Client: Which surface of the target does my nanobody cover? The target is a putative nucleic acid-binding protein with a PIN domain, from Hyphomicrobiales.

Target: MKVLADTSIWIDHFRRTDGRLAGLLDHGDIVIHPFVIGELLLGRVSKASDMLDELNLLPKATIASNSEVLEFIVKRKLSGLGIGCVDAHLLASTMLTVEATIWTRDKRLLAAARSLKLAADIQ

Starting nanobody: QVQLVESGGGLVQAGASLRLSCAASGSFDGLEIRNMGWYRQAPGKQRELVAAIFTDFSTSNYADSVKGRFTISRDRAKNMVYLQMNSLKPEDTAVYYCNFYYVSNDRRRHSWGQGTQVTVSS

Modelled complex:
């Protein structure tokens, strides 16, 4: 089972180590998305190059193209759910990554992930 | 419940081609098929993804070791999934399993075939 952790999970982990994320990292079960990397880098005040290097060592989620994400939003009726475009990219990439789930603490993204049966069973 | 039967495995020399077939049958009512594909397991190794097709996308995914050599395809009318394997190498030797990954009654499930042996000699 692969788990795509969104930006909220990583931010919490950097503030206080999350044993669940650490365990998934040790087993190679975490996949990363470039947009999550981008959001983490934009929030960094120092050592962004080191963070980029470390995050790039992780297995990558399959990246949906822009046109694939737009079609996915329409097909799965994601409009009006209060999620952003980055969230839609993460949901599409989770669906396109074999046997993957998405882990988030954002309420709106979690609700959308649950409606798609993509939500991880992790608090 | 979806039932899967593989065929097309065998013993071949390096550089040869094989085409694996997976026939899907059973009830598809109420199932949300997320993806379907081929996995393989070599002796002493864990089962690994070879290739997958996704219901929501036209894109196919491949393991790096098979890109450019293997092609996954589907015949929706016949409920068949195929794996065309070209330029076979000894490291492709494994039991190959067909897989459907789907949601049924809000549970994520796999259906697996029995597997078909592919052996590539040097």
């Amino acid at each position: 089972m692969k788990v795509l952790a969104d930006t909220s999970i990583w931010i919490d982990h950097f503030r206080r180590t999350d044993g669940r994320l650490a365990g998934l990292l040790d087993h190679g079960d975490i996949v990363i998305h470039p947009f999550v990397i981008g959001e983490l880098l934009l929030g960094r005040v120092s050592k962004a190059s080191d963070m980029l290097d470390e995050l790039n060592l992780l297995p990558k989620a399959t990246i949906a193209s822009n046109s694939e994400v737009l079609e996915f939003i329409v097909k799965r009726k994601l409009s009006g759910l209060g999620i952003g475009c980055v969230d839609a990219h993460l949901l599409a990439s989770t669906m396109l990554t074999v046997e993957a789930t998405i882990w988030t603490r954002d309420k709106r993204l979690l609700a959308a992930a649950r409606s798609l049966k993509l939500a991880a069973d992790i608090q | 419940q979806v039932q899967l039967v593989e065929s097309g495995g065998g013993l071949v020399q390096a550089g040869a081609s094989l085409r694996l077939s997976c026939a899907a049958s059973g009830s598809f009512d109420g199932l949300e098929i997320r993806n379907m594909g081929w996995y393989r397991q070599a002796p002493g190794k864990q089962r690994e993804l070879v290739a997958a097709i996704f219901t929501d996308f036209s894109t196919s995914n491949y393991a790096d070791s098979v890109k450019g050599r293997f092609t996954i395809s589907r015949d929706r009318a016949k409920n068949m999934v195929y794996l065309q394997m070209n330029s076979l190498k000894p490291e492709d030797t494994a039991v190959y399993y067909c897989n459907f990954y789907y949601v049924s009654n809000d549970r994520r499930r796999h259906s697996w075939g029995q597997g078909t042996q592919v052996t590539v000699s040097s």

Consultant: It covers a helical patch, including the target's Glu68, Phe72, Arg76, Met95 and Leu96, and adjoining loops around Val98 and Lys117. All structures and effects on binding here are computed predictions, not measurements. Numbering is sequential along each chain, with no antibody scheme.

Client: In the first step, does changing the binder's Arg34 to Asn and Phe57 to Tyr make it stick better?

Consultant: No, predicted binding is far worse, with no reliable placement on the target. Arg34 in CDR1 originally lies against the target's Met95, while Phe57 in CDR2 nestles among Glu68, Phe72, Ala92, Met95 and Leu96. Asparagine may be too short, or tyrosine's hydroxyl may suit that mostly greasy pocket poorly. The starting design remains the current lead.

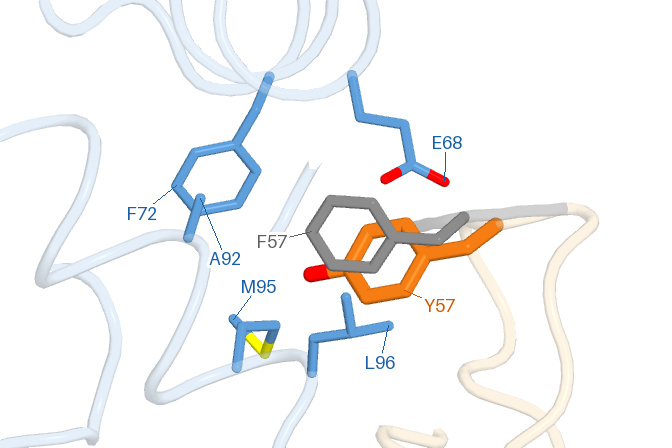
Phe57 to Tyr, overlaid on the earlier pose by the target's Phe72, Met95 and Leu96, with the old side chain gray, the new orange and target residues blue. Each close-up shows one of several predicted models, with close polar atoms joined by dashes; a bond that most other predictions lack is treated as absent in the text.

Client: Do Glu32 to Tyr and Thr59 to Leu leave binding unchanged?

Consultant: No, modelled binding drops sharply, and the nanobody's position becomes uncertain. Glu32 in CDR1 forms a salt bridge with the target's Arg76, and Thr59 in CDR2 hydrogen-bonds to its Glu68. The replacements remove both the charge and the hydroxyl, and either loss could matter.

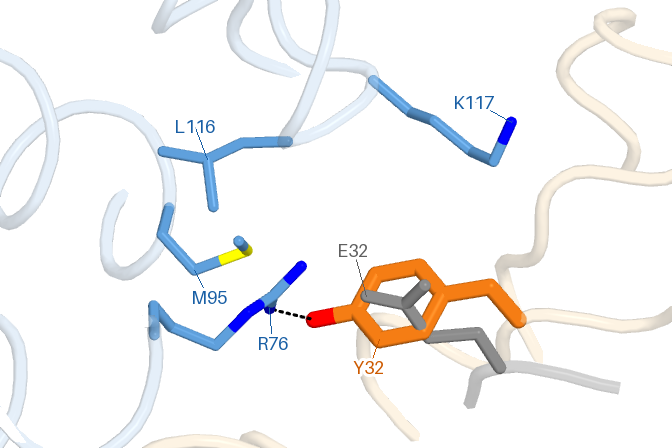
Glu32 to Tyr, with the target's Arg76, Met95, Leu116 and Lys117.

Client: Estimate whether Phe54 to His with Ser104 to Tyr improves, impairs or maintains binding.

Consultant: It likely maintains predicted binding, so the current lead stays. Phe54 in CDR2 rests on the target's Leu96 and Val98. Histidine keeps Leu96 and trades Val98 for a hydrogen bond to the Leu96 backbone. Framework Tyr39 gains a bond to the target's Glu99, while CDR3 position 104 makes no lasting contact with either side chain.

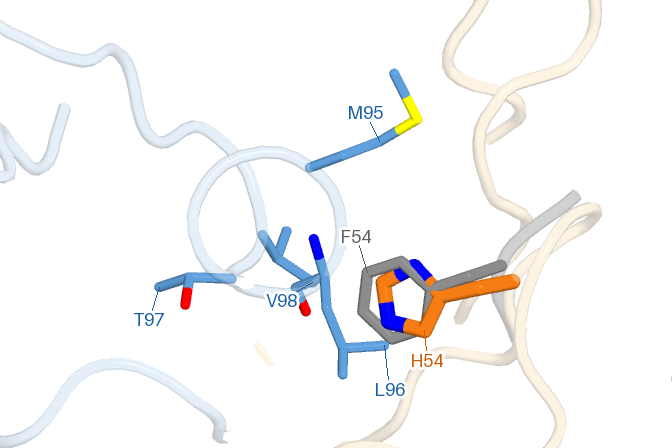
Phe54 to His, with the target's Met95, Leu96, Thr97 and Val98.

Client: Would I regret ordering Glu32 to Asp with Phe54 to His?

Consultant: No, binding is predicted to improve, and this becomes the current lead. The shorter Asp32 keeps the salt bridge to the target's Arg76, and His54 again bonds to the Leu96 backbone. The binder's Ser58 gains hydrogen bonds to Glu68 and its Phe57 reaches Ala64, though its Asp56 leaves Phe72 and its Tyr101 leaves Glu99. CDR2 may be seated better, but neither substitution is isolated.

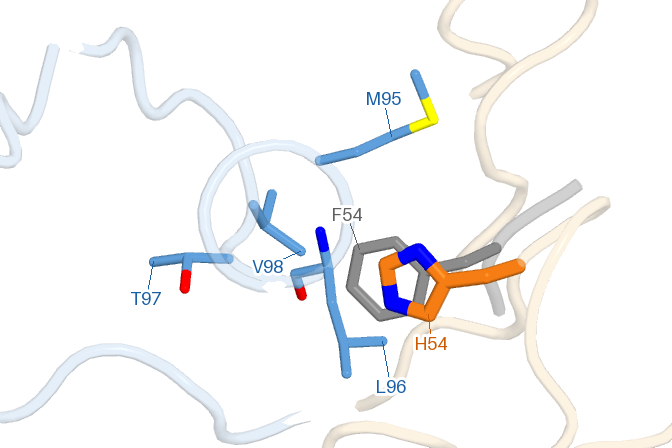
Phe54 to His, beside the target's Met95, Leu96 and Val98.

Client: Do Arg34 to Lys and Asp106 to Tyr help or hurt?

Consultant: They hurt badly in the prediction, leaving no dependable pose. In the current lead, Arg34 touches the target's Met95 and hydrogen-bonds to the Leu116 backbone, despite the like charge of Arg76 nearby. Lysine keeps the charge but lacks arginine's flat, branched tip. In CDR3, tyrosine cannot replace Asp106's salt bridge to the target's Lys117.

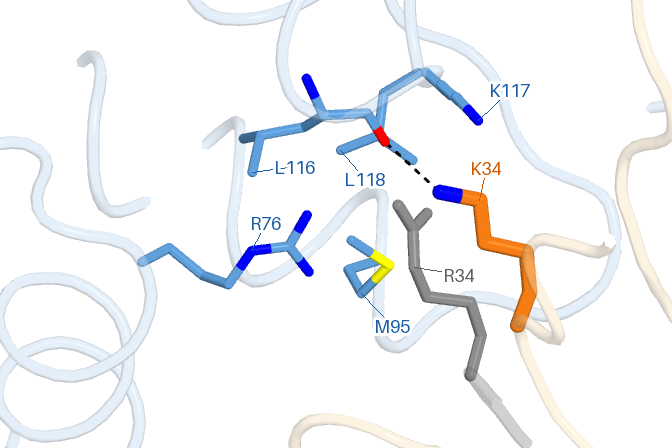
Arg34 to Lys, with the target's Arg76, Met95 and Leu116.

Client: Might Phe57 to Met with Ser58 to Pro bind more poorly?

Consultant: No, it is expected to bind better, and both substitutions join the current lead. Met57 gives up the target's Ala64 but keeps Glu68, Phe72, Ala92, Met95 and Leu96. Pro58 leans on Glu68 where serine hydrogen-bonds, and the binder's Asn61 regains a bond to the Leu96 backbone. Flexible methionine may mould to the pocket while proline steadies the loop, though their shares are unknown.

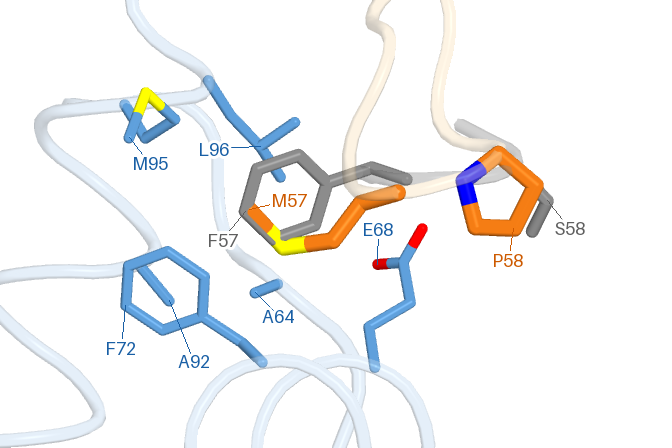
Phe57 to Met and Ser58 to Pro, with the target's Glu68, Phe72, Met95 and Leu96.

Client: Does Thr59 to Ile with Val103 to Asp strengthen binding?

Consultant: No, computed binding is much weaker, and no clear arrangement emerges. Thr59 bonds to the target's Glu68 through backbone and side chain, and touches Leu96. Isoleucine, like leucine earlier, has no hydroxyl to offer. Val103 in CDR3 rests against the target's Lys117, where aspartate offers an opposite charge but probably poorer packing.

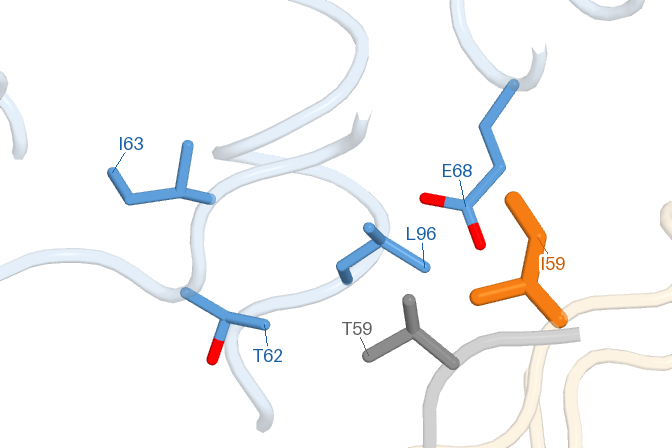
Thr59 to Ile, with the target's Thr62, Ile63, Glu68 and Leu96.

Client: Does binding stay the same with Arg34 to Phe and Arg108 to Val?

Consultant: No, it is predicted to fall steeply, with no trustworthy pose. Arg108 in CDR3 hydrogen-bonds to the target's backbone at Lys117 and Ala119, as Arg34 does at Leu116. Neither new side chain can donate a hydrogen bond, so that target loop plausibly loses both anchors.

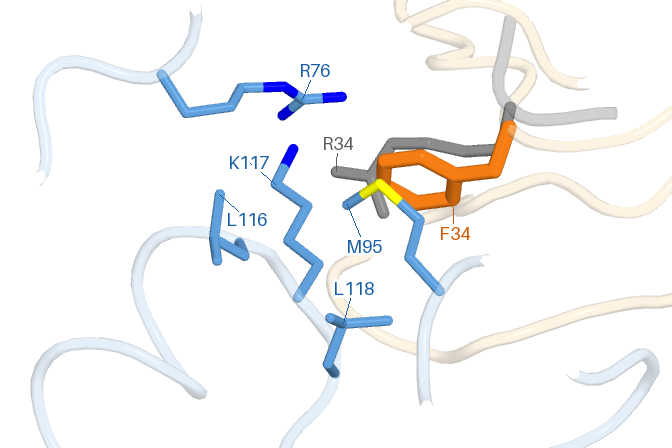
Arg34 to Phe, with the target's Arg76, Met95, Leu116 and Leu118.

Client: What is your estimate for Asp32 to Asn with Asp56 to Tyr?

Consultant: They likely impair predicted binding severely, and the placement is unresolved. Both aspartates form salt bridges with the target's Arg76, and the backbone of Asp56 in CDR2 also bonds to Lys75. Neutralizing both probably leaves that basic patch without a partner.

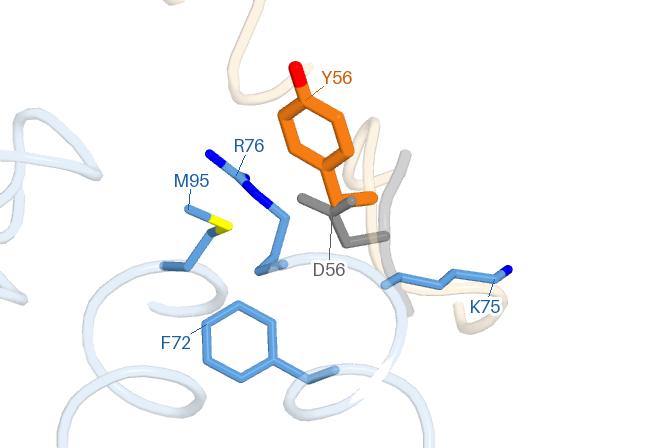
Asp56 to Tyr, with the target's Phe72, Lys75, Arg76 and Met95.

Client: Is Asp32 to Asn with Arg108 to Gly an order I'd regret?

Consultant: Probably, as modelled binding is far poorer and no convincing pose forms. Asparagine has aspartate's shape without its charge for the target's Arg76. Glycine has no side chain to reach the Lys117 and Ala119 backbone, and may loosen CDR3 too.

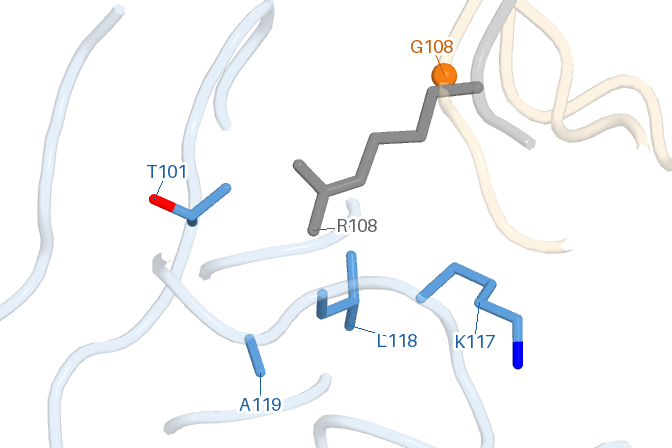
Arg108 to Gly, overlaid on the earlier pose by the target's Thr101, Lys117 and Ala119.

Client: Would Asp32 to Gly and Asp56 to Glu help or hurt?

Consultant: They are predicted to hurt greatly, again without a reliable placement. Glycine removes one salt bridge to the target's Arg76. Glu56 keeps the charge for the other, but its extra length may misplace the acid. Losing Asp32 could also be enough by itself.

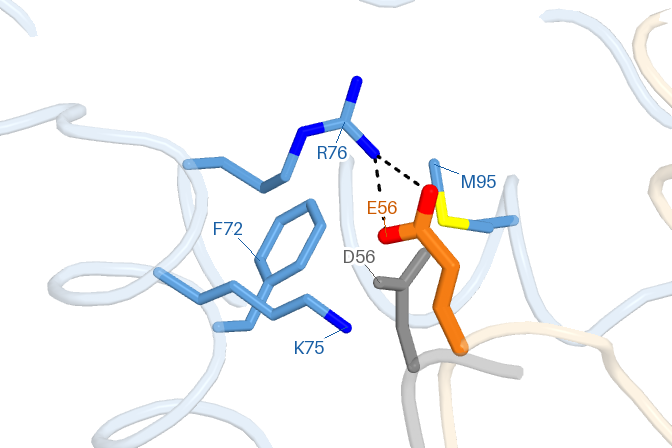
Asp56 to Glu, with the target's Phe72, Lys75 and Arg76.

Client: Might Arg34 to Glu with Arg108 to Asn bind less well?

Consultant: Yes, much poorer binding is expected, and the pose is uncertain. Glu34 removes the like charge beside the target's Arg76, but cannot donate arginine's hydrogen bond to the Leu116 backbone. Asn108 can donate, yet may be too short to reach Lys117 and Ala119.

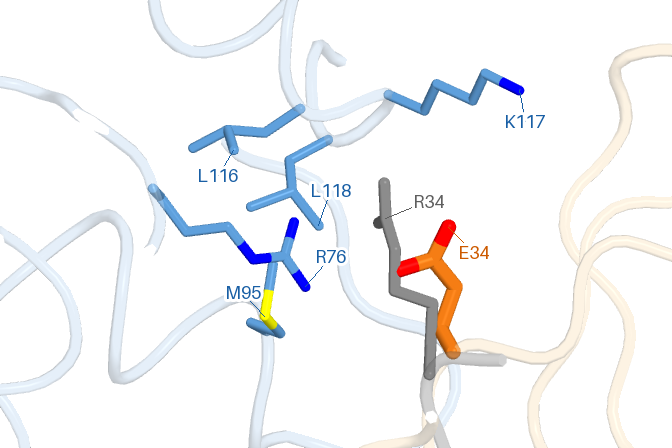
Arg34 to Glu, with the target's Arg76, Met95 and Leu116.

Client: Do Asp32 to Ser and Arg34 to Phe give a tighter grip?

Consultant: No, the predicted grip is far weaker. Ser32 loses the target's Arg76 and finds no stable partner. Phe34 lies against Lys117 and Leu118, giving up Met95 and the Leu116 bond. The binder's Tyr101 and His110 pick up Glu99, while its Asp106 stops packing on Lys117. The new packing apparently cannot replace the lost polar contacts.

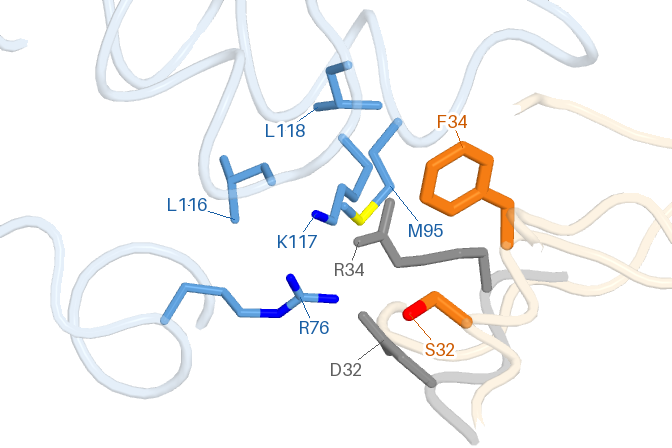
Arg34 to Phe and Asp32 to Ser, with the target's Arg76, Lys117 and Leu118.

Client: Is binding unchanged by Arg34 to Gln with Asp56 to Glu?

Consultant: No, computed binding goes down a long way. Gln34 only grazes the target's Met95 and Leu118. Glu56 still pairs with Arg76, but the Lys75 bond goes, as does Asp32's salt bridge. The binder's His54 and Asn61 both release the Leu96 backbone, with His54 shifting to Met95, and its Asn35 meets Val98. These conservative substitutions seem to unsettle the neighbouring contacts.

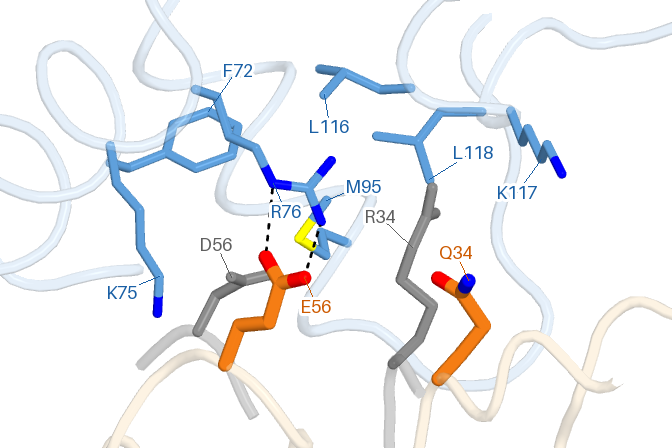
Asp56 to Glu and Arg34 to Gln, with the target's Lys75, Arg76, Met95 and Leu118.

Client: Would His54 to Tyr with Met57 to Arg improve, impair or maintain binding?

Consultant: It likely impairs predicted binding heavily, and the nanobody takes a different pose. Tyr54 leaves the target's Leu96 for His27 and Gly28. Arg57 abandons the pocket by Phe72, touching His27 and forming a salt bridge with Asp29. Burying a charge in that pocket is plausibly too costly, though the bulkier tyrosine may contribute.

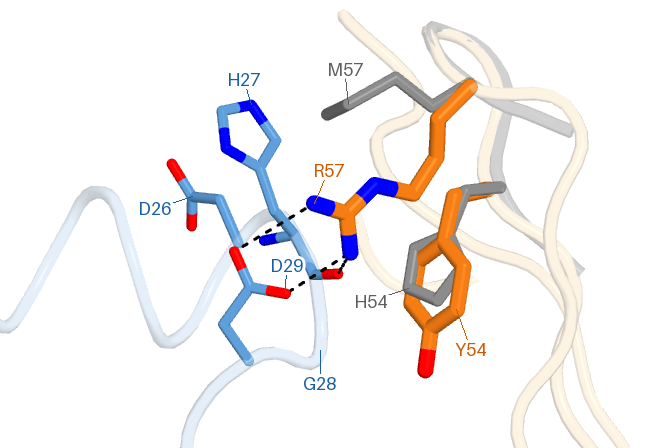
Met57 to Arg and His54 to Tyr, with the old binder overlaid on the new pose by the target's Asp26, His27, Gly28 and Asp29.

Client: Which design comes out best overall?

Consultant: The one carrying Glu32 to Asp, Phe54 to His, Phe57 to Met and Ser58 to Pro. It is predicted to bind far better than the start, with a confidently modelled interface.

Final nanobody: QVQLVESGGGLVQAGASLRLSCAASGSFDGLDIRNMGWYRQAPGKQRELVAAIHTDMPTSNYADSVKGRFTISRDRAKNMVYLQMNSLKPEDTAVYYCNFYYVSNDRRRHSWGQGTQVTVSS

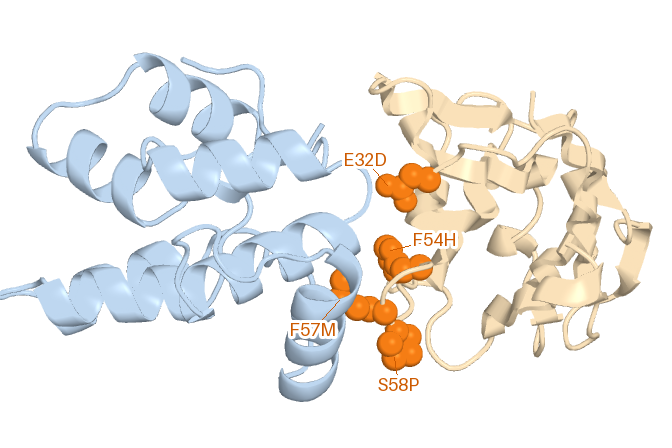
The whole final complex, with the target pale blue, the binder pale orange and the side chains that differ from the start as orange spheres.

Client: So what does this target want from a binder?

Consultant: The predictions favor a hydrophobic centre ringed by well-placed polar contacts. The binder's Met57 fills the pocket formed by the target's Phe72, Ala92, Met95 and Leu96, with Pro58 beside it. Thr59 supplies a hydroxyl for Glu68, and His54 and Asn61 bond to the Leu96 backbone. Short acids at binder positions 32 and 56 meet the target's Arg76, and another at 106 meets Lys117. Long arginines at 34 and 108 hold the target's backbone from Leu116 to Ala119.

They disfavor removing those acids, replacing either arginine, making position 59 purely hydrophobic, or putting a hydroxyl or charge at 57. Because every step pairs substitutions, these preferences remain inferences, best supported at 32 and 34, where varied replacements recur in designs predicted to bind far worse.